# Designing a nanobody against a thioredoxin-like [2Fe-2S] ferredoxin

Our target was a thioredoxin-like [2Fe-2S] ferredoxin from Eubacteriales.

Target sequence: MIVTICIGSSCHLKGSREIVHTLESLIKEYKVEEQVQLTGSFCMGECVKGVCVKVDDKSYSLNPSNTKEFFMQEVLGGLEDECH

Starting nanobody, numbered sequentially along the chain: QVQLQESGGGLVQAGGSLRLSCAASGHGFTLLSMGWFRQAPGKEREFVGAINFVNGKTSYADSVKDRFTISRDNAKNTVYLEMNNLKPEDTAVYYCAAPYSYRDDYGRLEMDEYWGQGTQVTVSS

Folding the sequences together gives this model.
């Protein structure tokens, strides 16, 4: 699973660094480092409501307050659907 | 270390076309994306467009969306910005950039950018 975080000057100001740190901490806590890869990409043009984050072809708007819920539902939930 | 070098800037009349190139060089790196930014005198640097190397998708700022096209050379670490129907408002220094990640002194994942030196584009009326 590849989680792409939009980076750039506008997304940086909206807290993308804090979101990256939170996601990495959760990945380590739930021991999914081998299943989940965080990567950066330039803004896909949609930084109006928060930091744009993609999982496969699905886009999400994140901020520090909703990042853990996103991880539990879309990252861990997504991996559960991929189990053996 | 990655070095980015823009080329292809110059003077062009309004309505004209110009193609910029950005070549990435260095060793021990893999780029997953590259983008174009521009900065006009007295203004903040603004996003122009980007290409994702994994899926080939491009994105553009609304101000350039139907006039600019980003492409890449499949065999090289080079991207292009094709600028058509140029306007005086497009006059700026154009920079290419590439995202990368590293770990800081505390082992935390950080994301940052490589930047080129910039190339001047001047559109005369």
């Amino acid at each position: 699973m590849i989680v792409t975080i939009c980076i750039g000057s506008s997304c940086h100001l909206k807290g993308s660094r804090e979101i990256v740190h939170t996601l990495e901490s959760l990945i380590k806590e739930y021991k999914v480092e081998e299943q989940v890869q965080l990567t950066g990409s330039f803004c896909m043009g949609e930084c109006v409501k928060g930091v744009c984050v993609k999982v496969d072809d699905k886009s999400y708007s994140l901020n520090p307050s909703n990042t853990k819920e996103f991880f539990m539902q879309e990252v861990l939930g997504g991996l559960e659907d991929e189990c053996h | 270390q990655v070095q980015l070098q823009e080329s292809g800037g110059g003077l062009v009349q309004a309505g004209g076309s110009l193609r910029l190139s950005c070549a990435a060089s260095g060793h021990g790196f893999t780029l997953l994306s590259m983008g174009w930014f521009r900065q006009a005198p007295g203004k903040e640097r603004e996003f122009v467009g980007a290409i994702n190397f994994v899926n080939g998708k491009t994105s553009y700022a609304d101000s350039v969306k139907d006039r600019f096209t980003i492409s890449r050379d499949n065999a090289k670490n080079t991207v292009y910005l094709e600028m058509n129907n140029l306007k005086p408002e497009d006059t700026a220094v154009y920079y290419c950039a590439a995202p990368y990640s590293y770990r800081d002194d505390y082992g935390r994942l950080e994301m940052d950018e490589y930047w080129g030196q910039g190339t001047q584009v001047t559109v005369s009326s």

Every structure you will hear about was predicted, and every statement on binding was inferred from those predictions rather than measured.

## P99I

We began in the nanobody's CDR3 with P99I, which was predicted to improve binding by a large margin over the starting design. The proline had rested against the target's I7, G40, S41 and F42, a largely nonpolar patch of strand, and isoleucine touched the very same residues. The difference may therefore have been one of fit: a branched hydrocarbon could fill that space more fully, and removing the proline ring could let the loop settle differently.

The surroundings shifted too. The binder's L32 and V54 came against target T39, and its A50 met target F42. Meanwhile, binder S59, M111 and E113 lost their contacts with target M44, G40 and F42, respectively. We carried P99I forward, and this design became the incumbent, the best so far and the basis for the next swap.

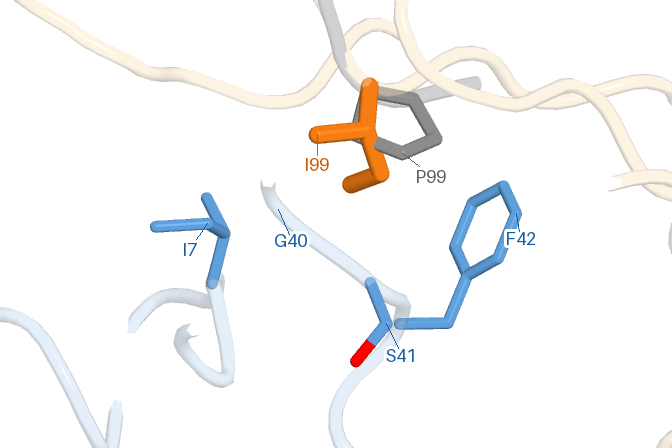
P99I beside target I7, G40, S41 and F42, with the old side chain in gray, the new one in orange and target residues in blue. Only one of the repeated predictions is pictured each time, with dashes for its possible hydrogen bonds; the discussion ignores those that don't recur across predictions.

## Y102R

A little further along CDR3, Y102R left predicted binding essentially unchanged. The tyrosine had no consistent partner on the target, and the arginine found none either. Trading an aromatic ring for a positive charge sounds dramatic, but here neither seemed to have anything to act on. The incumbent stayed.

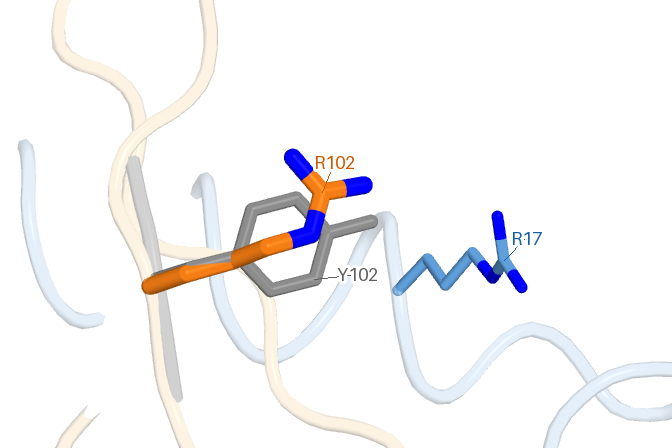
Y102R, shown with target R17.

## N52E

In CDR2, the N52E design outperformed the incumbent in silico. The asparagine had made no lasting contact with the target, and the glutamate only grazed target S41. Elsewhere, the binder's K57 formed a salt bridge with the target's D57, while binder V54 came away from target T39.

Such a faint direct contact hardly explained the gain. The glutamate may have acted indirectly, by repositioning CDR2 or by offering a negative charge near the target's K54, although it made no steady salt bridge there in this design. We kept the swap, so the incumbent now carried P99I+N52E.

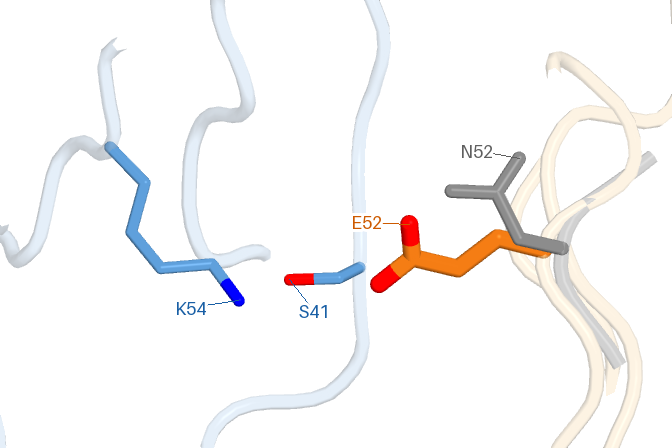
N52E, shown with target S41 and K54.

## L109E

Back in CDR3, L109E was computed to be unfavorable. The leucine had done two jobs on a target helix: its side chain lay against V20 and E24, and its backbone hydrogen-bonded to H21 and E24. Glutamate preserved the backbone bonds but gave up the packing, and it brought a negative charge close to that of target E24. Lost nonpolar contact and charge repulsion probably both contributed, and we left the swap behind.

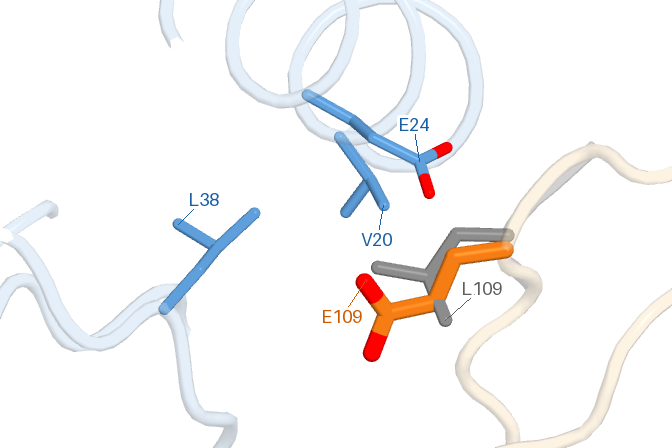
L109E, shown with target V20, E24 and L38.

## R103H

With R103H, also in CDR3, the design performed about as well as the incumbent in silico. The arginine had formed a salt bridge with target E24, but it also sat near the positive charge of target K28. Histidine made a hydrogen bond to E24 instead and, being mostly neutral, avoided the like-charge pairing. Perhaps a lesser attraction and a lesser repulsion cancelled out. The arginine remained.

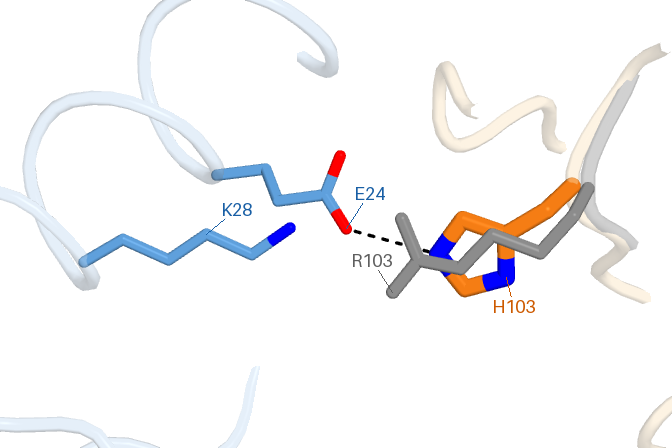
R103H, shown with target E24 and K28.

## G35I

The G35I design, altered in CDR1, was expected to be a weaker binder than the incumbent. You might find that surprising, because the glycine had only brushed target F42, whereas isoleucine packed against it. The binder's W115 also gained contact with that ring, although its A50 lost contact.

One reading is that the absence of a side chain at position 35 left room for F42, and that filling the space disturbed how the ring sat. An added hydrophobic contact was not enough to make a better design, and we kept the glycine.

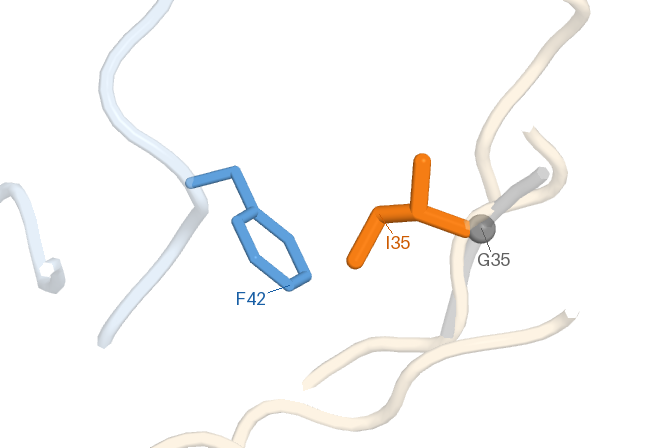
G35I, shown with target F42.

## D112R

Reversing a CDR3 charge with D112R made no appreciable difference to predicted binding. Aspartate and arginine alike made only glancing contact with target I7. Nearby, binder E110 gained packing against target R17, and binder E113 lost its hydrogen bond to the backbone of target S9. Position 112 appeared to lie at the fringe of the interface, where either charge was tolerated, and the incumbent held.

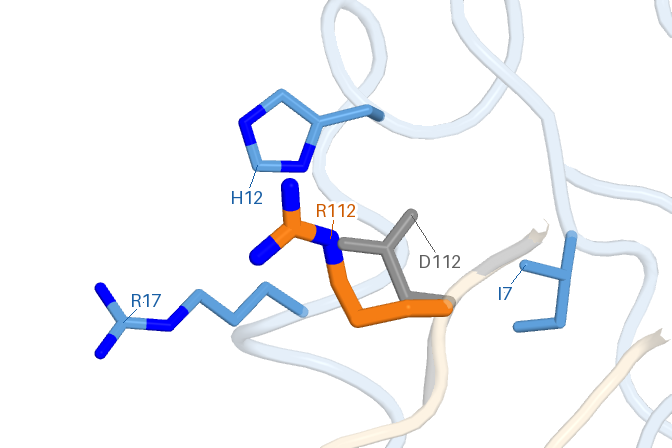
D112R, shown with target I7, H12 and R17.

## S33M

The CDR1 swap S33M was computed to be neutral. The serine already touched target F42, and the longer methionine reached target S41 as well. Its flexible side chain seemed to find room, but the wider contact brought no predicted benefit, so we did not adopt it.

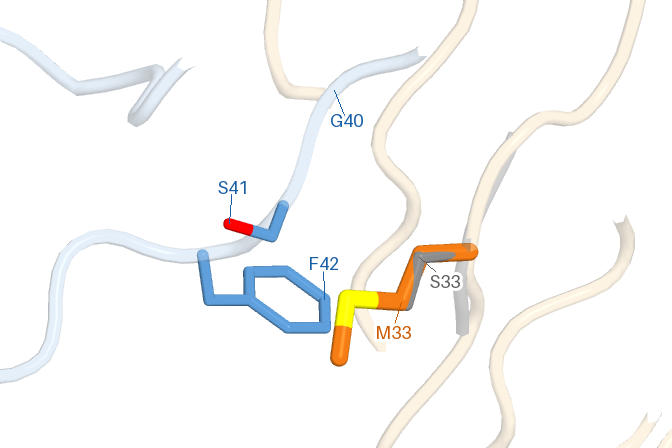
S33M, shown with target G40, S41 and F42.

## F53W

In CDR2, F53W neither improved nor impaired predicted binding to any clear degree. Neither the phenylalanine nor the tryptophan engaged the target consistently, and the only new contact was between binder L32 and target G40. A larger ring presumably had little to offer with no surface to lie on. We stayed with phenylalanine.

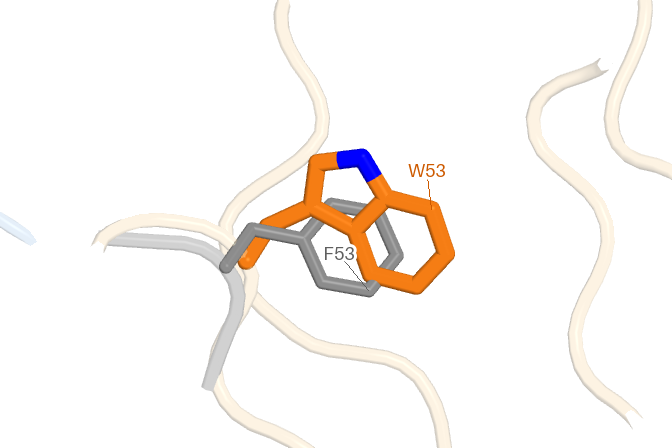
F53W, with no target residue near enough to be drawn.

## L32Y

The L32Y design, another change in CDR1, came out level with the incumbent in silico. Leucine had leaned on target T39, and tyrosine extended that contact along the strand to G40. At the same time, the salt bridge between binder K57 and target D57 disappeared. The two changes may have offset each other, or both may have mattered little. Either way, the leucine stayed.

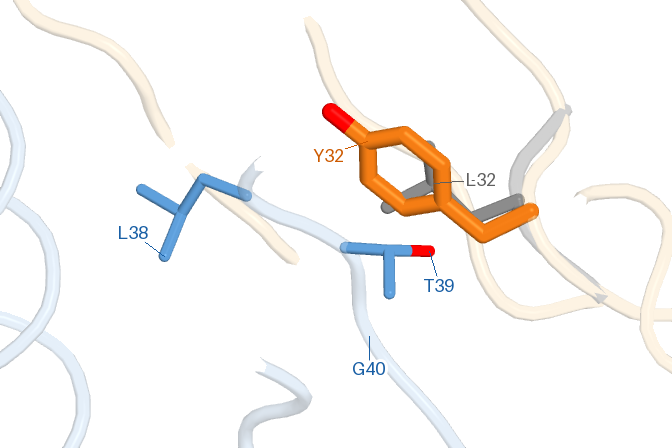
L32Y, shown with target L38, T39 and G40.

## A97M

At the base of CDR3, A97M was predicted to impair binding. Both alanine and methionine packed against target F42. The design even added contacts: binder L32 reached target G40, and binder E52 settled against target S41 and formed a salt bridge with target K54.

Those gains did not account for the outcome. My inference is that, as at position 35, a small residue suited the space around F42 and a bulky one crowded it. We retained the alanine.

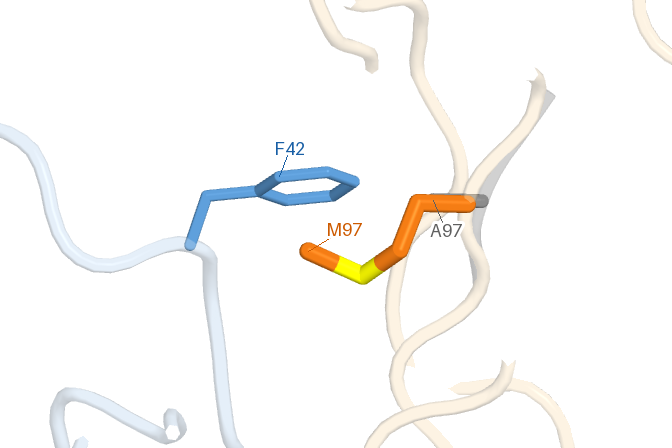
A97M, shown with target F42.

## I99T

We returned to position 99 with I99T, and this design underperformed the incumbent in silico. Threonine still packed on target I7, S41 and F42, but it exchanged the isoleucine's packing on G40 for a hydrogen bond to that residue's backbone. Binder L32 also gained contact with target G40, and binder E110 with target R17.

Threonine is branched like isoleucine, but smaller and more polar. The new hydrogen bond apparently did not repay the loss of hydrocarbon and the cost of taking a hydroxyl out of water. Isoleucine kept its place.

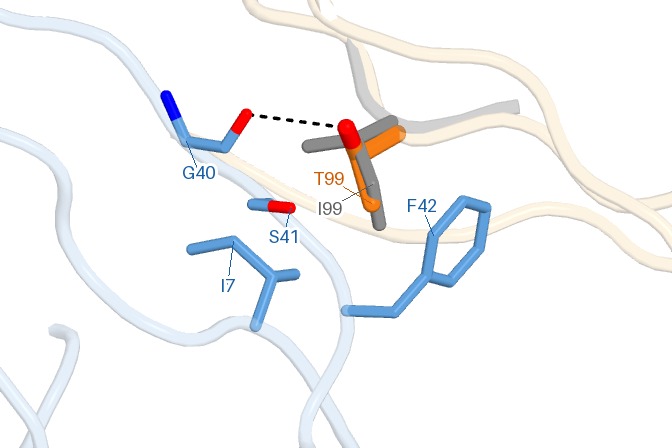
I99T, shown with target I7, G40, S41 and F42.

## I99S

With I99S, the design was expected to be a much weaker binder than the incumbent. Serine held on to target F42 alone, losing the isoleucine's contacts with I7, G40 and S41, and binder L32 slid from target T39 to G40. We discarded it.

Now consider the series. Proline, threonine and serine all fell short of isoleucine, and serine fell further than threonine. That pattern suggested a site that rewarded nonpolar bulk of the right shape.

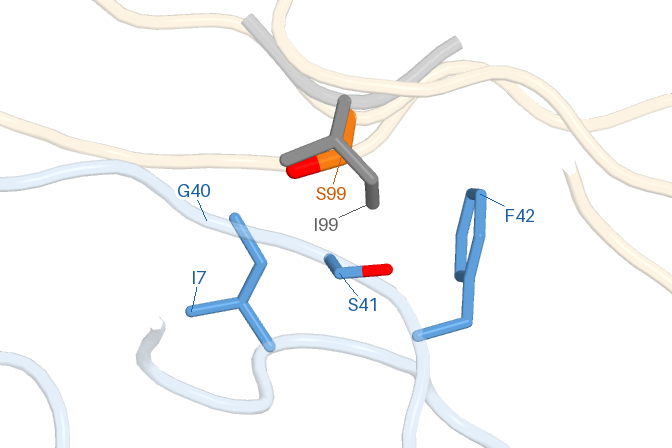
I99S, shown with target I7, G40, S41 and F42.

## M111G

Removing a CDR3 side chain through M111G was computed to be unfavorable. The methionine had lain between the target's helix and strands, touching I7, V20, L38 and T39. Glycine lost all of that packing and offered a backbone hydrogen bond to target H12 instead. The salt bridge from binder E110 to target R17 also went. Methionine probably served as a hydrophobic anchor that helped hold its neighbors in place, and we kept it.

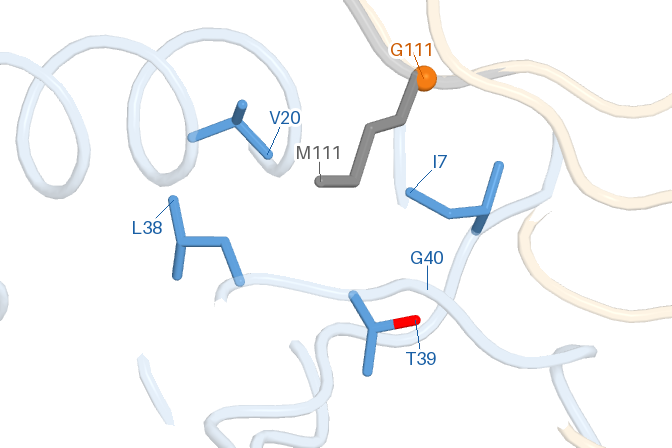
M111G, shown with target I7, V20, L38, T39 and G40.

## R103K

For R103K, predicted binding was about the same as the incumbent's. Lysine reproduced both the arginine's salt bridge with target E24 and its proximity to the like charge of target K28. Arginine, histidine and lysine had thus all served similarly, which suggested that the exact polar partner for E24 mattered little. The incumbent was unchanged.

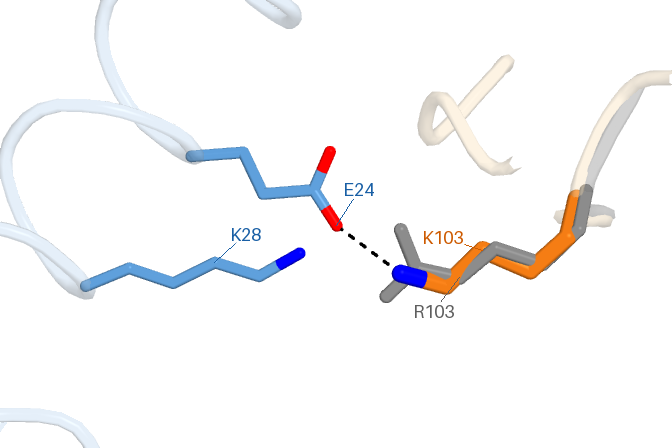
R103K, shown with target E24 and K28.

## M111H

The swap M111H was predicted to impair binding severely. Histidine kept the methionine's contacts with target I7, V20 and T39 but lost L38. Binder L32 gained target G40, and binder E52 formed a salt bridge with target K54, without rescuing the design.

Notice that histidine fared worse than glycine, despite preserving much of the contact. Pressing a rigid, polar ring into this nonpolar groove may have cost more than leaving the groove empty. Methionine stayed.

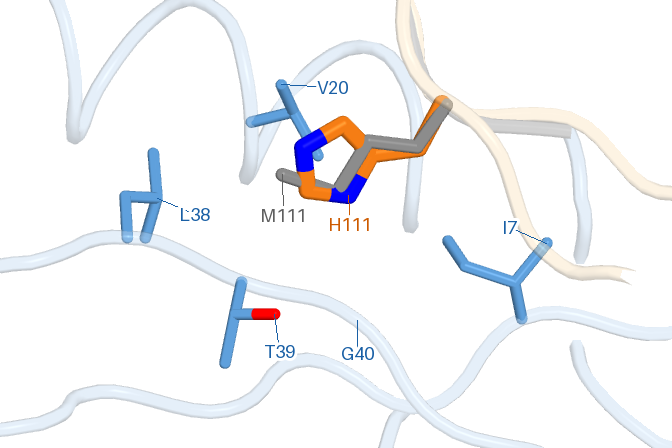
M111H, shown with target I7, V20, L38, T39 and G40.

## L109M

The L109M design matched the incumbent in silico. Like leucine, methionine packed against target V20 and E24 and kept the backbone hydrogen bonds to H21 and E24. Set beside the glutamate result, this suggested that position 109 preferred a nonpolar side chain but allowed some freedom of shape. With nothing gained, we kept the leucine.

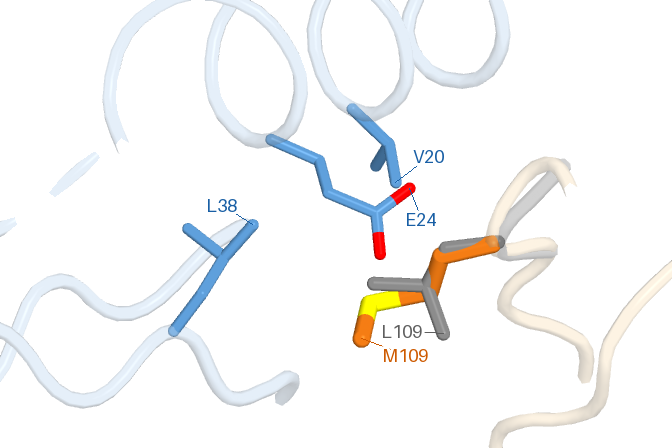
L109M, shown with target V20, E24 and L38.

## What the target wanted from a binder

The best design overall was P99I+N52E. It had a confidently modelled interface and was expected to be a far stronger binder than the starting nanobody.

Final sequence: QVQLQESGGGLVQAGGSLRLSCAASGHGFTLLSMGWFRQAPGKEREFVGAIEFVNGKTSYADSVKDRFTISRDNAKNTVYLEMNNLKPEDTAVYYCAAIYSYRDDYGRLEMDEYWGQGTQVTVSS

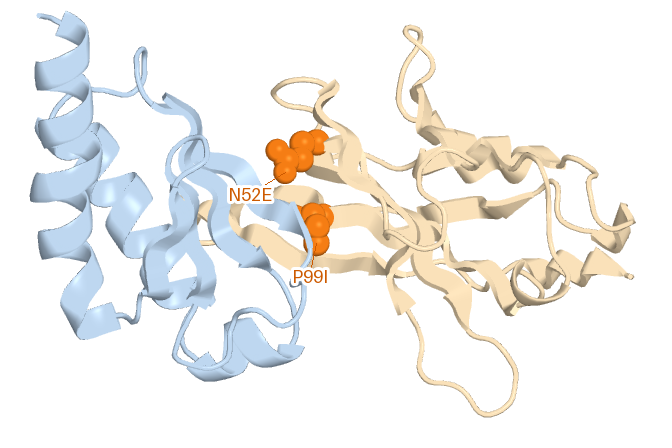
The whole final complex, with the target in pale blue, the binder in pale orange and the side chains changed by P99I+N52E as orange spheres.

So what should you take away? The predictions favored an interface carried by nonpolar side chains in CDR3. They preferred isoleucine at binder position 99, over target I7 and G40 to F42, and methionine at 111, against target I7, V20, L38 and T39. At 109, leucine or methionine suited the target helix. Target F42 was surrounded by binder S33, A50, A97, I99 and the framework residue F37, and the models preferred positions 35 and 97 to remain small.

Around that core, the predictions favored glutamate over asparagine at binder position 52, for reasons that remained uncertain, and accepted arginine, lysine or histidine at 103, facing target E24. Binder E110 paired with target R17 and H21, though no swap tested it. The changes tried at binder positions 32, 33, 53, 102 and 112 made little difference.

What the predictions advised against was a small or polar residue at binder position 99 or 111, a negative charge at 109 beside target E24, and extra bulk at 35 or 97 next to target F42.